Designing a minibinder against bacterial uracil phosphoribosyltransferase

The binder covered a surface of uracil phosphoribosyltransferase where strands, a helix and neighboring loops formed a patch of aliphatic and aromatic side chains, bordered by charged residues and exposed backbone.

Target sequence: MKTRSLRIGFFLYLITYVMFILSENNSIANNFLSEIRDVSIHQDRLRFRKNLERLGEIMAYEISKTLEFEESEIRTPLQNTKVNTIQNHPILISILRAALPFYQGFSNFFDHASSGFIGAYRAKETSSLHEVNIDLDYLATPALDGKELILIDPMLATGKSFIKSVEALLQNGTPKMIHLASIIAAPEGINYIKESMSIPFKIWTCALDEKLNSKSYIIPGLGDAGDLAFGEKL

Starting binder, 73 residues: MTLKEIIELVASGELTDPKEVLEKVKEVAAKHGLYGFDAEKFEKKIEEGDKEAEKTLYAIAKMAVQIDQKAKQ

The binder's fourth helix laid A59, I60 and M63 across a patch formed by target L96, L100, Y103 and F117. A binder loop carrying L34 and Y35 ran beside target T141 and P142, while the third helix paired its lysines with target D135 and D137. All structures and binding outcomes here were computed, and none was measured. Each step mutated the parent, meaning the best design up to that point.

Step 1. L34T was expected to hurt binding. In the binder's loop, leucine had rested against target A140, T141 and P142, whereas the threonine variant could not be placed reliably. A shorter, more polar side chain probably covered this patch poorly. The parent was kept.

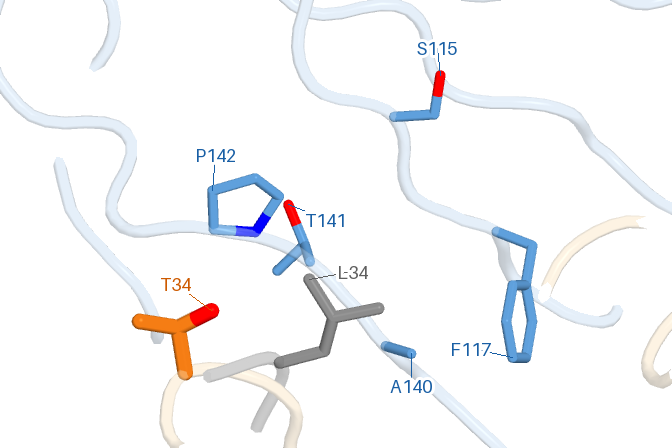
L34T beside target A140, T141 and P142, with the old side chain in gray, the new one in orange and target residues in blue. Dashes in these pictures mark polar contacts in a single prediction; the text goes by what most predictions agree on, which may be fewer bonds.

Step 2. L34F, at the same position, was expected to hurt greatly and was dropped. No dependable binding arrangement emerged, although phenylalanine is also hydrophobic. Together with step 1, this suggested that the patch around target P142 suited leucine's size and shape as well as its nonpolar character.

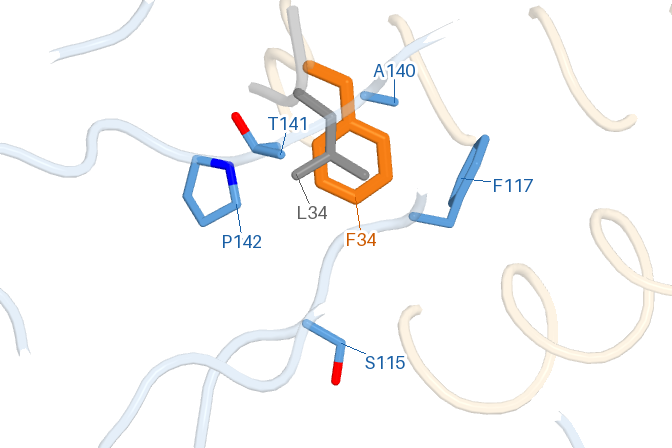
L34F near target F117, A140, T141 and P142.

Step 3. The fourth-helix mutation T56L was expected to help. Threonine had touched only target G119, while leucine kept that contact and reached target Y121 and Y138. The longer nonpolar side chain plausibly filled space beside the aromatic rings. Although binder K55 stopped resting against target R97, this design became the parent.

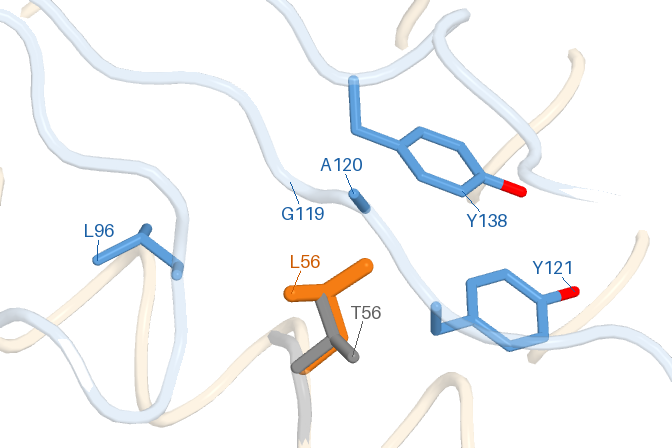
T56L among target L96, G119, Y121 and Y138.

Step 4. Little change in binding was expected from K45F, in the third helix. Lysine had lain against target Y121, hydrogen-bonded to it and formed a salt bridge with target D135. Phenylalanine instead leaned on target Y121 and A123, so added nonpolar contact may have offset the lost polar bonds. The parent stayed.

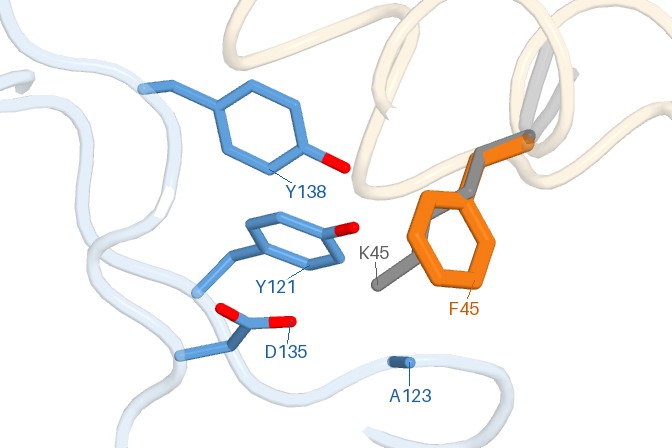
K45F with target Y121, A123 and D135.

Step 5. D38H+K45V was expected to hurt severely. Binder D38, in the loop, had made a backbone hydrogen bond with target D137 despite their like charges. The mutations removed that charge conflict but also binder K45's polar group, and the variant had no trustworthy placement. Neither mutation could be blamed alone, and both were discarded.

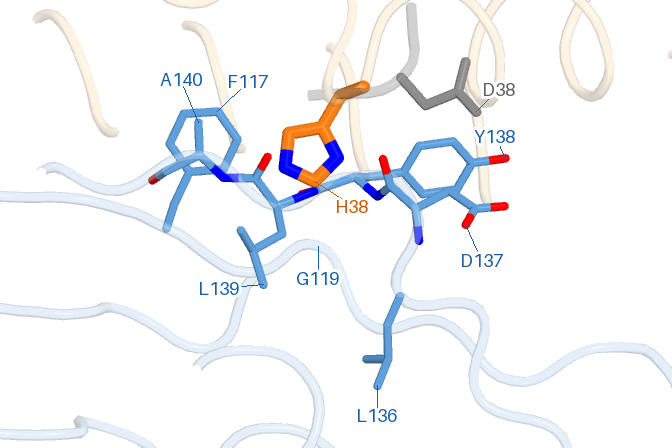
D38H, overlaid on the parent's pose, near target D137, Y138 and L139.

Step 6. With Y35K+Y58R, binding was expected to stay about the same. Binder K35 preserved the loop's backbone hydrogen bonds to target T141 and N172 but lost the tyrosine's packing against P142, A143 and N172. In the fourth helix, Y58 had only grazed target L234, and arginine found no lasting partner. Neither ring appeared essential, but the pair was not adopted.

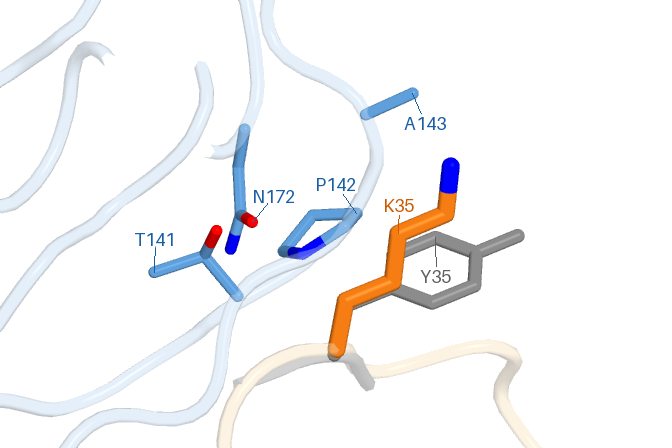
Y35K beside target T141, P142, A143 and N172.

Step 7. H32F+Y35K was expected to hurt and was set aside. Binder K35 behaved as before, and position 32, in the second helix, had no stable target contact with either side chain. Elsewhere, binder F37 lost target L139 and binder M63 lost target L96, while binder K55 gained target L234. The comparison with step 6 hinted that phenylalanine disturbed the fit indirectly.

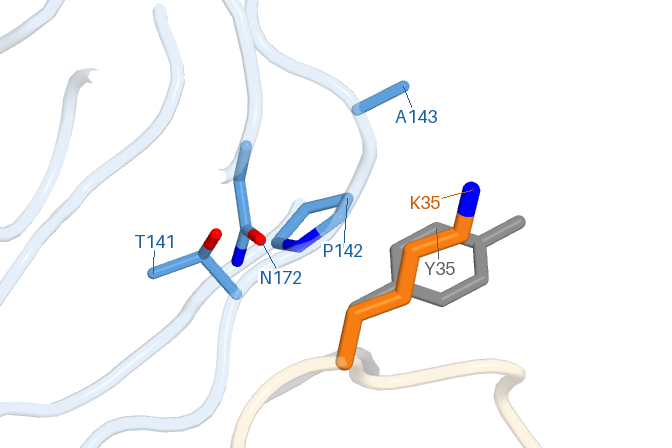
Y35K with target T141, P142, A143 and N172.

Step 8. L34F+K70R was expected to hurt badly and was rejected. Near the end of the fourth helix, lysine had hydrogen-bonded to the backbone of target F110 and A113 and touched D111. The variant could not be positioned with confidence, but L34F alone had done the same, so the arginine's own effect remained unknown.

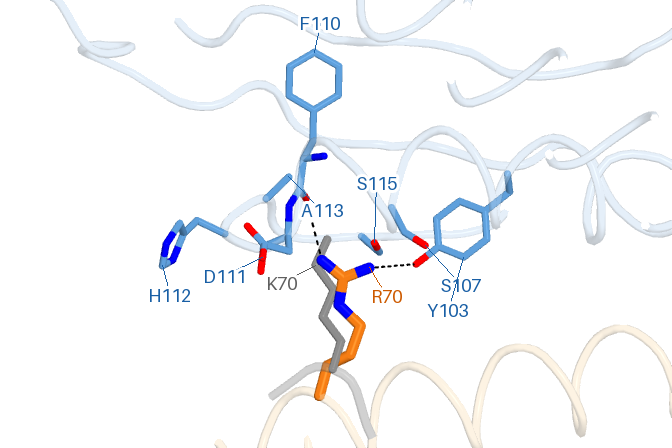
K70R near target S107, F110, D111 and A113.

Step 9. D50V, in the loop before the fourth helix, was expected to hurt sharply. Aspartate had only brushed target Y121, so direct contacts did not explain why the variant lacked a reliable pose. Aspartate often stabilizes turns that suit valine poorly, which may have mattered here. The parent was retained.

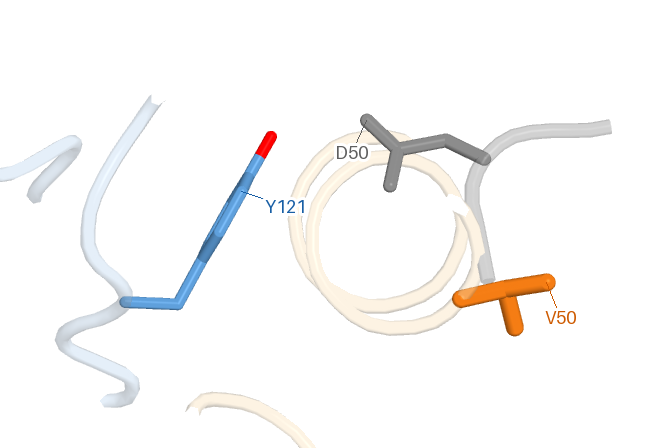
D50V, overlaid on the parent's pose, beside target Y121.

Step 10. Together, F37I+K70Y were expected to hurt a great deal. Binder F37 had nestled against target F117, Y138 and L139, with a backbone hydrogen bond to L139. Isoleucine offered less reach from the loop, and tyrosine lacked the amino group with which binder K70 engaged the target backbone. Either could explain the absence of a convincing complex, and neither was kept.

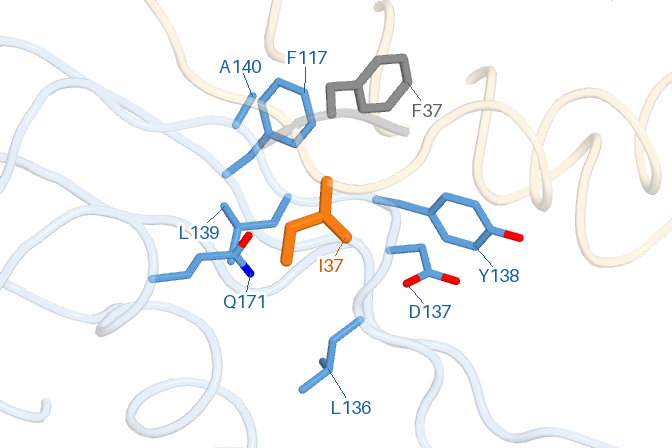
F37I, overlaid on the parent's pose, among target F117, Y138 and L139.

Step 11. K45W+Q66Y was expected to hurt heavily and was abandoned. Binder Q66, in the fourth helix, had touched target Y103 and hydrogen-bonded to Q104, while binder K45 had engaged target Y121 and D135. The variant's placement was uncertain. Since position 45 had tolerated phenylalanine, losing lysine seemed a less likely cause than tryptophan's bulk, the new tyrosine, or both.

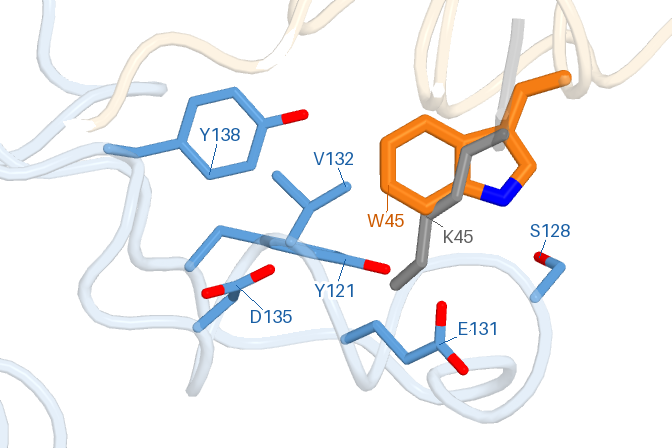
K45W near target Y121, V132, D135 and Y138.

Step 12. Y35K+F42M was expected to help. Binder K35 again held its backbone bonds, and methionine in the third helix met target Y138 as phenylalanine had. Binder K41 gained contact with target Y138 and binder D50 now touched and hydrogen-bonded to target Y121, though binder F37 lost its packing against target L139. Flexible methionine may have let its neighbors settle, but it was never tested alone. Both mutations entered the parent.

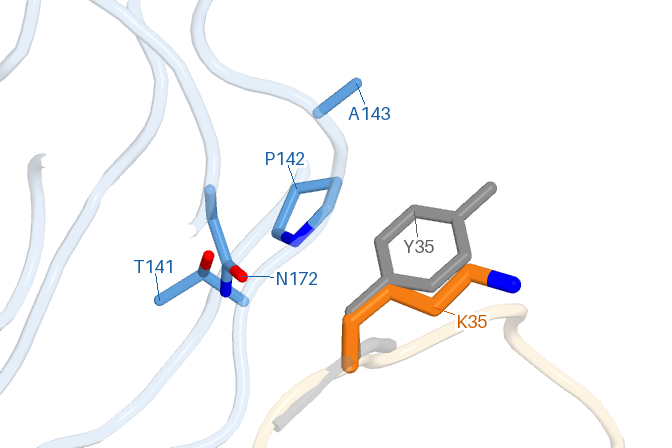
Y35K alongside target T141, P142, A143 and N172.

Step 13. The loop mutations G36Y+D38H were expected to hurt markedly and were not carried forward. Both new side chains only skimmed the target, and the loop's backbone hydrogen bonds to target D137 and N172 vanished. Binder K41 lost its salt bridge to target D137 and its contact with Y138. Binder K45 gained bonds to target Y121 and D135, apparently too little to compensate. The loop may have needed glycine's flexibility, the aspartate, or both.

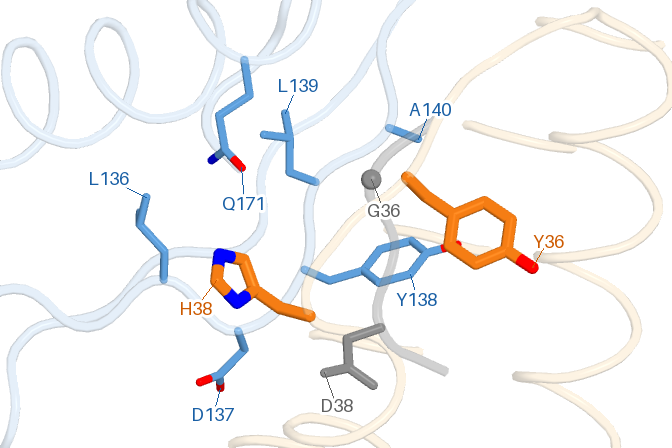
G36Y+D38H along target D137, Y138, L139 and A140.

Step 14. I60L, in the fourth helix, was expected to hurt. Both isomers touched target L96 and F117, and binder I67 even gained contact with target F117, so the contacts did not account for the result. Isoleucine's branching may simply have fitted better, and it was retained.

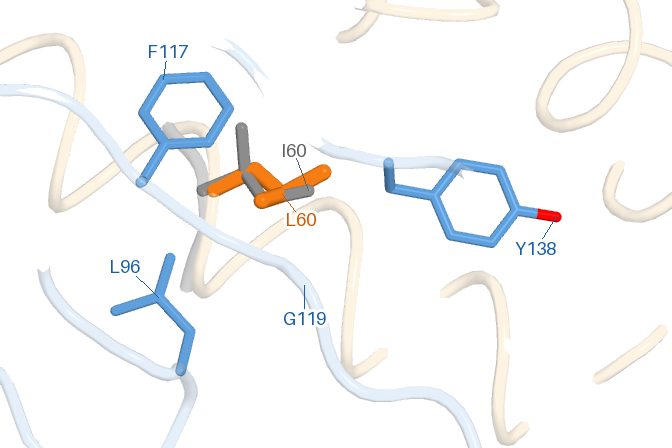
I60L among target L96, F117, G119 and Y138.

Step 15. A29I+Q66M was expected to help. In the second helix, alanine had made no lasting target contact, whereas isoleucine reached target F117 and A140. Methionine gave up glutamine's hydrogen bond to target Q104 but lay across L100, Y103 and Q104, and binder F37 regained its packing against target L139. Broader nonpolar coverage was the likely benefit, although the two contributions could not be separated. This design became the parent.

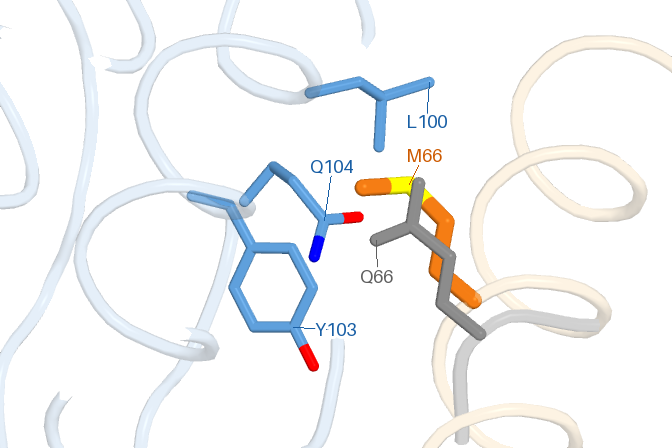
Q66M beside target L100, Y103 and Q104.

Step 16. K41R+D50I was expected to hurt severely, and the parent stood. In the third helix, K41 had formed salt bridges with target D135 and D137, while binder D50 had hydrogen-bonded to target Y121. No reliable complex was predicted. Because arginine preserved the charge and D50V had also fared badly, suspicion fell on losing the aspartate, though this step did not isolate it.

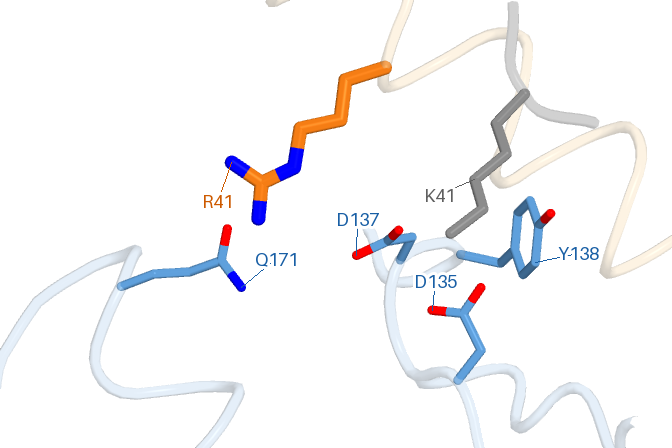
K41R, overlaid on the parent's pose, near target D135, D137 and Y138.

The best design came from step 15 and carried A29I+Y35K+F42M+T56L+Q66M. Its interface was modelled with confidence, and it was predicted to bind far better than the starting binder.

Final sequence: MTLKEIIELVASGELTDPKEVLEKVKEVIAKHGLKGFDAEKMEKKIEEGDKEAEKLLYAIAKMAVMIDQKAKQ

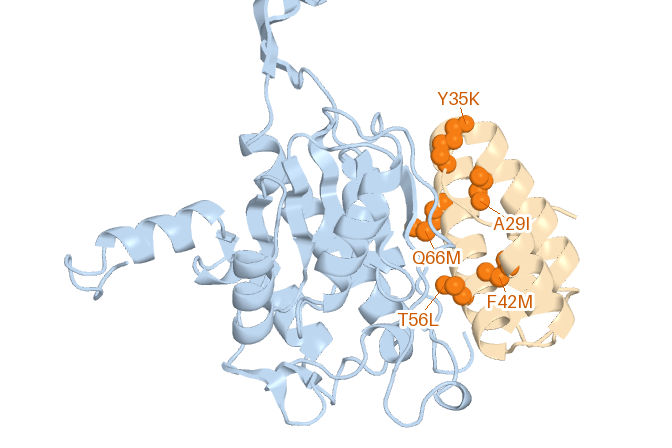
The whole final complex, with the target in pale blue, the binder in pale orange and side chains that differ from the start as orange spheres.

The predictions favored well-fitted nonpolar side chains across the target's hydrophobic patch: binder L56 against target Y121 and Y138, binder I60 and M63 against target L96 and F117, and binder L34 beside target P142. Binder I29, M42 and M66 belonged to this layer too, although each arrived with a second mutation. The favored binder loop presented the ring of F37 and made backbone hydrogen bonds from positions 35, 37 and 38 to target T141, L139 and D137. Around the rim, the best design kept binder K41 by the target's aspartates, binder D50 by target Y121 and binder K70 by exposed target backbone, while binder positions 35, 45 and 58 tolerated some change.

The predictions disfavored threonine or phenylalanine at binder position 34, valine at 50 and leucine at 60. With less certainty, because the mutations came in pairs, they also argued against altering binder G36, F37 or D38, and against combining large aromatic rings at positions 45 and 66.